Mutational analysis of a minibinder against adventurous gliding motility protein O

The target was adventurous gliding motility protein O from Cystobacterineae, possibly a single domain of it, with the sequence: MSARLVIVLSAALLASACEVTTQLGQECLLIKQDPDRPGESTAILEREILAGQDFISFGVTDCEDLVCVRDANFAKDPNPEAQAKGYCSQDCVEGSGKSGCEVTDTGVAESIRNGITCRSLLLDQASLERLRQEDPVAYRRTFGENNSPYFCAVTLTP

Its site combined an acidic loop, neighbouring strands and an arginine-bearing helix. The binder, an 84-residue helical miniprotein, started as: GRFRRRLRRLERMFEYLYRRFRRRRRRRRRFPRRAFRKMFRTIERLIDELENTEDGEEREELEEEIEEEFAYAMRILGQFQRKA

Co-folded model of the target and the binder:
Amino acid sequence: MSARLVIVLSAALLASACEVTTQLGQECLLIKQDPDRPGESTAILEREILAGQDFISFGVTDCEDLVCVRDANFAKDPNPEAQAKGYCSQDCVEGSGKSGCEVTDTGVAESIRNGITCRSLLLDQASLERLRQEDPVAYRRTFGENNSPYFCAVTLTP
Amino acid sequence: GRFRRRLRRLERMFEYLYRRFRRRRRRRRRFPRRAFRKMFRTIERLIDELENTEDGEEREELEEEIEEEFAYAMRILGQFQRKA
Repeated sequence: MSARLVIVLSAALLASACEVTTQLGQECLLIKQDPDRPGESTAILEREILAGQDFISFGVTDCEDLVCVRDANFAKDPNPEAQAKGYCSQDCVEGSGKSGCEVTDTGVAESIRNGITCRSLLLDQASLERLRQEDPVAYRRTFGENNSPYFCAVTLTP
Repeated sequence: GRFRRRLRRLERMFEYLYRRFRRRRRRRRRFPRRAFRKMFRTIERLIDELENTEDGEEREELEEEIEEEFAYAMRILGQFQRKA
């Protein structure tokens, strides 16, 4: 193997390893539109988390892509009045799997880092309708004509 | 057109706030540069589509969509402006 080939391969690997860390997988708090103050956000509480479905919040300014996701198997906080937690996410290309959702922050929990993949979210009709009414921009990103409804989220396991 | 001028003004406001945010040493939050770049590309794509659309009903729908995208971007920028 020539020295030039080794150098090119090494540089490519180093460039990938030297990418700026993203917030993918970092902890965030779920929010919804405040029903009393349109345009303002309020907390989603643990007691509001419905079994068997994912959750997504848009406009989450603690996340680089403004998206906070919570998968259906995310561990519940025993305090029902705690603000529900999730992890910062991003939209991704269908079929990109884990490579479309590479976690670069070593502080991210192992279960999130190892389980996150590009997939569609499991959302019920009430959640979809709420998104459509409260955040039409986010709805279009999720279900628009040219947008894939795929986000980085931990795989659902039985 | 008027939407392209609004987009350029929005981009200048973004650059101004990003520069202010970067100079503040006590800020731990990351400025959502990636999200804003996506917003700007989305708005620009919609403006391009509008310029290539002749049907009046389709044009009205595109204009409404563009307005909603601007409103969203301005709402997010406003949150960072208020915290500055």

Initially, binder helix 2 lay along the target loop from T61 to L66, while helix 3 reached target V137, R140 and R141. Each variant was made from, and compared with, the best design so far, termed the parent sequence. All structures and changes in binding were computational predictions, and none was checked by experiment.

The first variant combined P32Q, A71N and R75M. Binder P32 had rested against target E64 and L66, A71 had no steady partner, and R75 touched target G39. The model suggested that these mutations left affinity far higher than before, and all were retained. The pose shifted: Q32 hydrogen-bonded to the target T61 backbone, N71 met target P38, and M75 settled among target I31, Q33, E40, S41 and G59. Binder Y72 and Q79 also gained contact with target G59. Flexible, uncharged methionine probably suited this partly nonpolar surface, and glutamine offered a donor that proline lacks, although no mutation was tested alone.

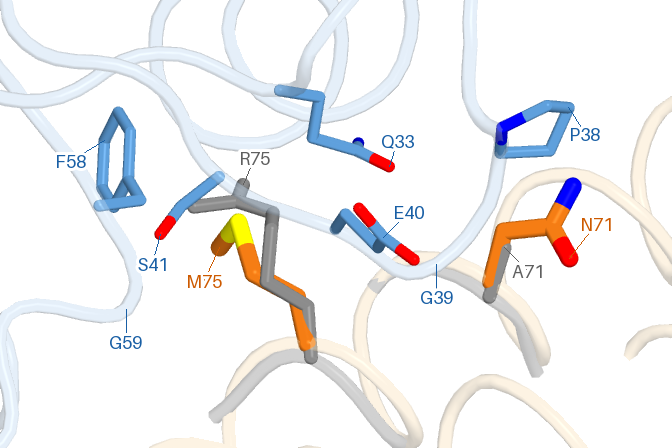
R75M and A71N near target Q33, P38 and G59, with the old binder overlaid on the new pose, old side chains gray, new ones orange and target residues blue. The close-ups each come from a single predicted structure, whose polar contacts are dashed; the text counts only contacts that most of the models share.

K38Q, E65R and I76P altered a salt bridge to target D91 and contacts with target R140 and G59, respectively. This variant was predicted to leave the binder far less able to bind, and was discarded. No reliable pose emerged. Proline, which lacks a backbone amide hydrogen, plausibly disrupted helix 3 where it met the target.

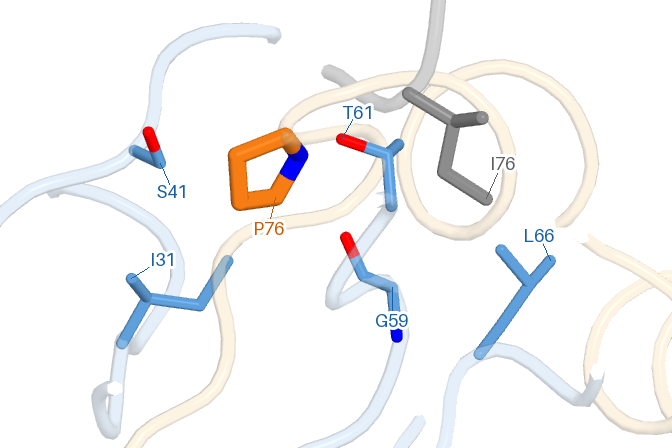
I76P near target I31, G59 and T61.

R28T and M39F replaced residues that only grazed target E64 and R141. In their presence, computed binding appeared diminished, so the parent sequence stood. T28 hydrogen-bonded to target E64, and F39 lay against target L66 and R141, while binder Y72 lost its contact with that arginine. The added ring may have competed with the tyrosine.

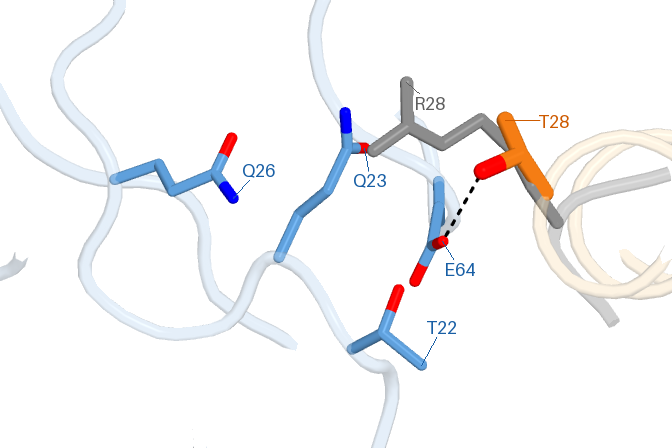
R28T near target Q23 and E64.

The next variant carried E68V, Y72L and I76S. Binder E68 had paired with target R140, Y72 spanned target F58, G59, V137 and R141, and I76 touched target G59. The changes seemed to hurt predicted binding greatly and were dropped. The binder could not be placed with confidence, perhaps because a complementary charge and much packing surface had disappeared together.

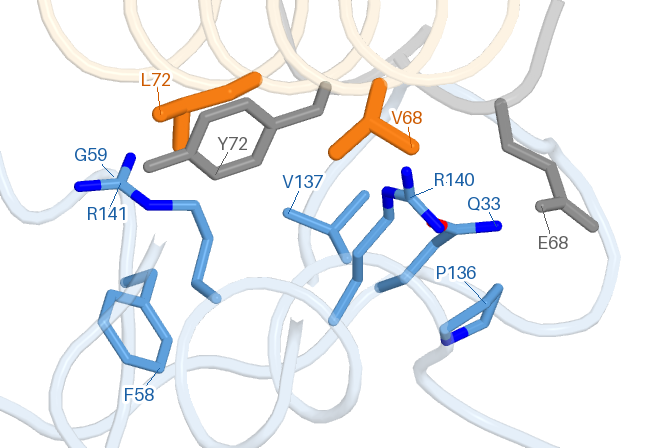
Y72L and E68V near target F58, V137 and R140.

F31L, A35G and E68D followed. Binder F31 had covered target E19, V20, T21 and E64, A35 touched target L66, and E68 met target P136 and R140. The model suggested lower affinity, and the parent sequence was kept. L31 had no steady partner, G35 only brushed the loop, and D68 kept the salt bridge but lost target P136. Smaller side chains apparently thinned the packing.

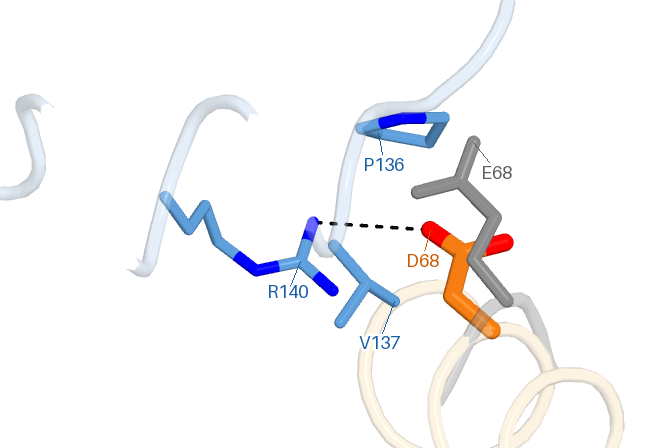
E68D near target P136 and R140.

F31W, R34Q and N71V changed the same phenylalanine, a salt bridge to target D65 and a contact with target P38. The variant was expected to be much less able to bind and was set aside. W31 retained only target E64, Q34 disengaged, and V71 still met target P38. Binder M75 lost target I31, and these losses probably outweighed a new salt bridge from binder R82 to target E40.

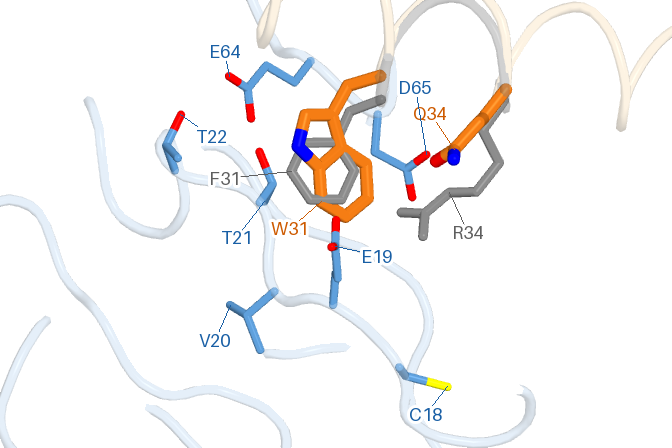
F31W and R34Q near target E19, E64 and D65.

A35H, K38N and Q79H were then combined. Binder A35 had touched target L66, K38 paired with target D91, and Q79 hydrogen-bonded to target G59 and T61. With these mutations, modelled binding appeared sharply diminished, and none was kept. There was no dependable pose to inspect, but histidine may have crowded position 35 or failed to reproduce the glutamine's bonds, and asparagine could not supply the lysine's charge.

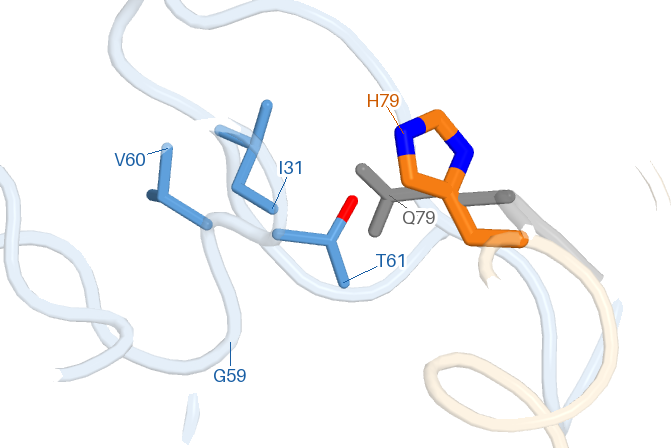
Q79H near target G59 and T61.

F31Y, R34I and Y72N affected the ring beside target E19 and E64, the salt bridge to target D65, and the tyrosine between target G59 and V137. The changes seemed to hurt severely in the prediction and were rejected. No convincing complex formed. Asparagine was probably too short to span the tyrosine's site, although the other mutations could have contributed.

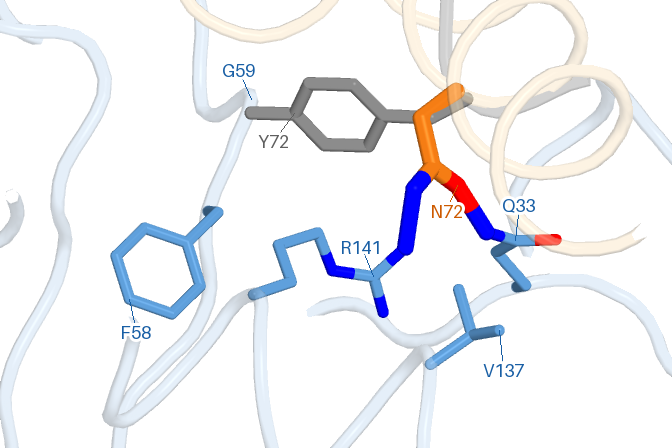
Y72N near target F58, G59 and V137.

E65R and R82H replaced a glutamate lying against target R140 and an arginine that skimmed target S41. The model suggested higher affinity, and this became the parent sequence. R65 formed a salt bridge with target E145, binder R45 gained a hydrogen bond to target N146, and H82 made no lasting contact. The new pairings presumably outweighed the like charges now close together, binder R65 with target R140 and binder E69 with target E145. The earlier setback involving E65R therefore probably arose from its companions.

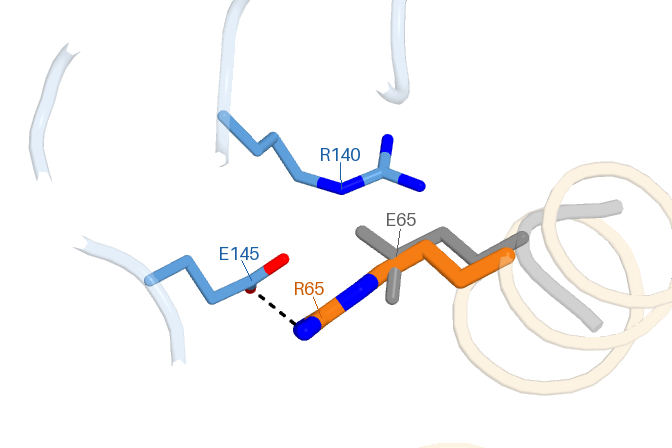
E65R near target R140 and E145.

Next came R28Y, F31N and K83Y. Binder R28 now hydrogen-bonded to the backbone of target T61 and D62, F31 still covered target E19 to T21 and E64, and K83 had no steady partner. The variant was predicted to be far less able to bind and was not pursued. Its placement was uncertain, so contacts could not identify the cause.

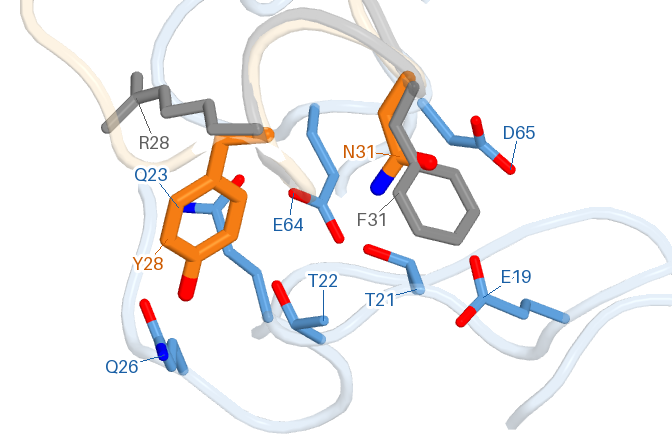
F31N and R28Y near target E19, Q23 and E64.

F31N was also combined with F80L and A84L. Binder F31 had the same partners, F80 touched target T61, and A84 was free of the target. In the presence of these mutations, predicted binding appeared enhanced, and all entered the parent sequence. N31 hydrogen-bonded to target E64, L80 kept target T61, and L84 stayed unengaged, while binder R28 lost its bond to target T61. A directed polar bond may have served better than broad aromatic packing on this acidic surface. The result also pointed to the tyrosines as the likelier problem in the preceding variant.

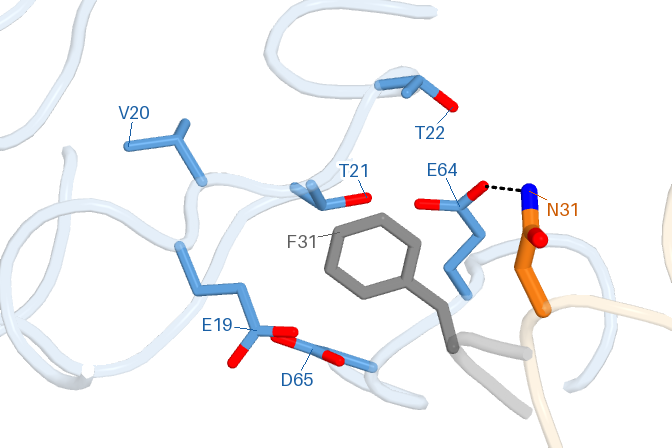
F31N near target T21, E64 and D65.

R28K and R33H altered residues that had no steady target contact at this stage. The changes seemed to do essentially nothing to computed binding and were not adopted. H33 remained unengaged, while K28 touched target Q23 and bonded to the target D62 backbone, peripheral contacts that apparently added little.

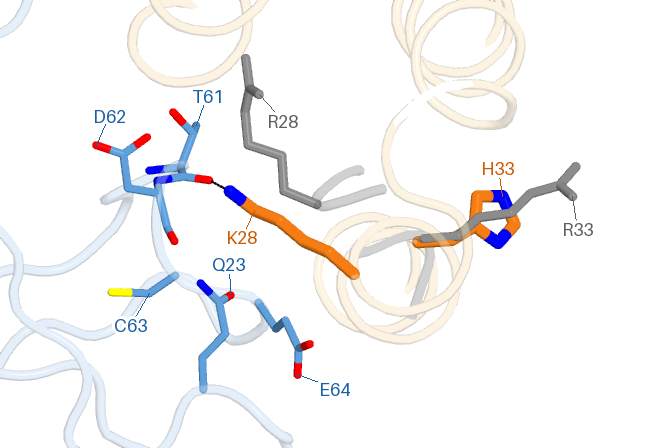
R28K and R33H with target Q23 and D62.

In the A35Q, M39T and M74Q variant, the original alanine had sat against target D65 and L66, M39 lacked a steady partner, and M74 grazed target G39. The model suggested much lower affinity, and the parent sequence stood. Q35 kept target L66, T39 bonded to target R141, and Q74 remained marginal, but binder K38 and R65 lost their salt bridges to target D91 and E145. Bulk at position 35 or altered internal packing may have displaced them.

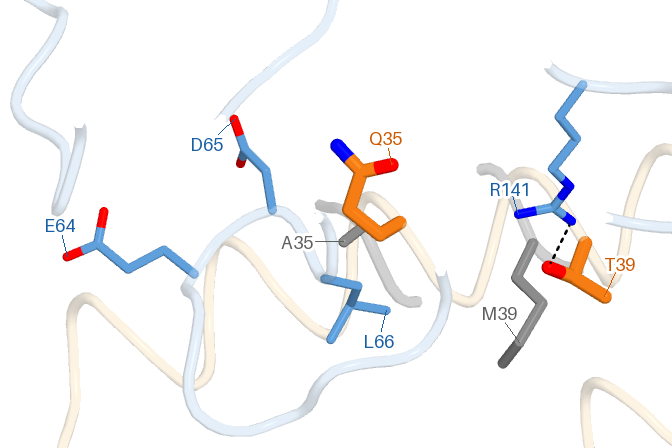
A35Q and M39T near target L66 and R141.

R65Q, Y72G and M75I changed the partner of target E145, the tyrosine spanning target G59 and V137, and the methionine beside target I31 and S41. This variant was expected to be far less able to bind and was discarded. No trustworthy pose was found. Glycine removed the ring entirely, and branched isoleucine probably lacked methionine's reach.

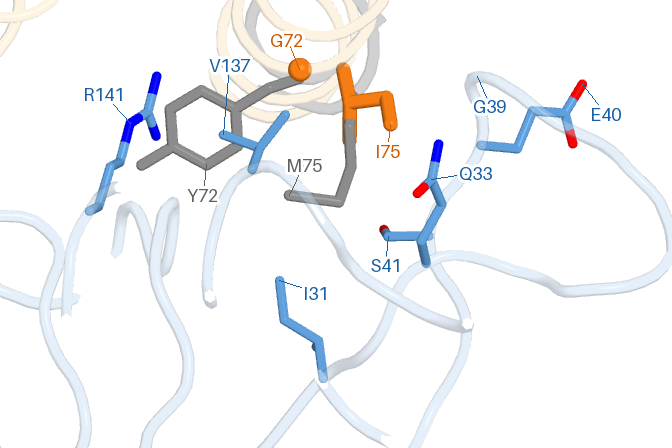
M75I and Y72G near target I31, S41 and V137.

Q32T, R34L and M74T followed. Binder Q32 had bonded to the backbone of target T61 and C63, whereas R34 and M74 only brushed target E19 and G39. With these mutations, modelled binding appeared diminished, and they were dropped. T32 bonded to the target E64 backbone instead, L34 was unengaged, and T74 touched target G39. Binder N31 lost its hydrogen bond to target E64, suggesting that the shorter threonine had rearranged the local network unfavourably.

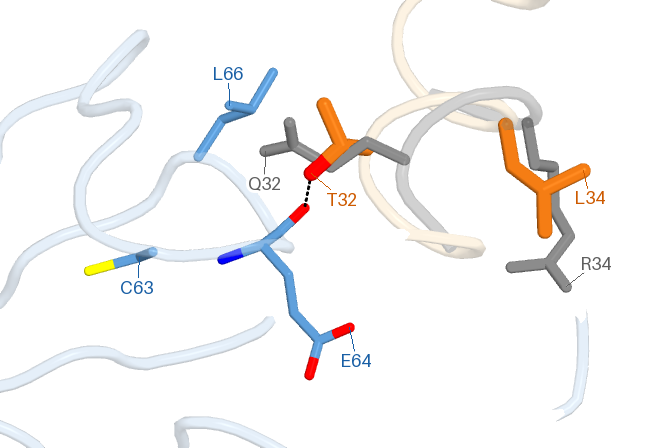
Q32T and R34L near target C63 and E64, with the old binder overlaid on the new pose.

F3Y, F40L and R65M replaced phenylalanines without steady target contacts and the arginine paired with target E145. The changes seemed to hurt predicted binding greatly and were not kept. M65 lay against target R140 but could form no salt bridge, and binder F36 lost target L66. Either the missing charge or disturbed packing within the binder could have been responsible.

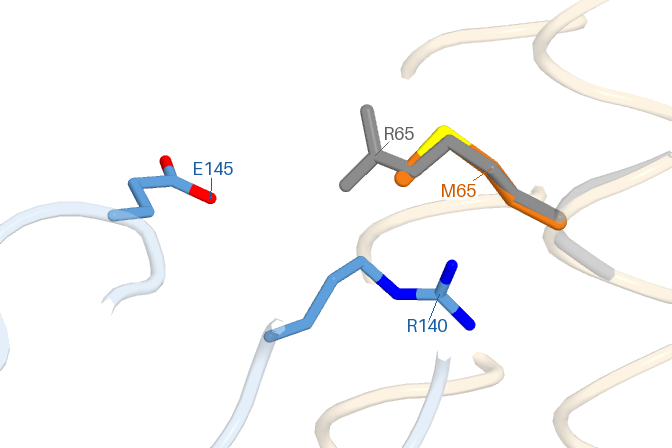
R65M near target R140 and E145.

R29A, F36M and Q79F were tested together. Binder R29 had bonded to the target T61 backbone, F36 touched target L66, and Q79 bonded to target G59 and T61. The model suggested far lower affinity, leaving the parent sequence unchanged. The binder found no reliable position, plausibly because neither the alanine nor the phenylalanine side chain could hydrogen-bond to the loop.

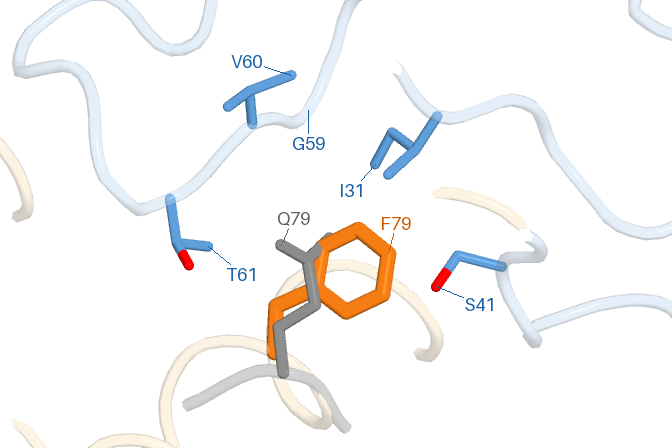
Q79F near target G59, V60 and T61.

The best design carried F31N, P32Q, E65R, A71N, R75M, F80L, R82H and A84L, and was predicted to bind far better than the start. Its sequence was: GRFRRRLRRLERMFEYLYRRFRRRRRRRRRNQRRAFRKMFRTIERLIDELENTEDGEEREELEERIEEEFNYAMMILGQLQHKL

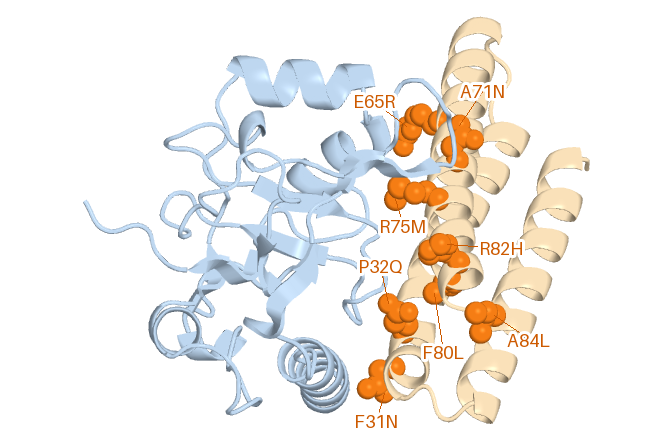
The final complex, with the target pale blue, the binder pale orange and side chains that differ from the start as orange spheres.

Because mutations came in groups, preferences at single positions remained inferences. On binder helix 3, the predictions favoured a large aromatic, Y72, between target G59 and V137, and a flexible nonpolar residue, M75, beside target I31 and S41, supported by I76. Along the target loop from G59 to E64, they favoured amides at binder positions 31, 32 and 79, with the glutamines reaching its backbone. A small alanine at position 35 and the ring of F36 suited target L66. The favoured charges were locally complementary: binder K38 with target D91, R65 with target E145, and E68 and E69 with target R140. The predictions argued against proline in helix 3, shrinking Y72, enlarging A35, replacing Q79 with a ring, and giving up these central interactions for added peripheral contact.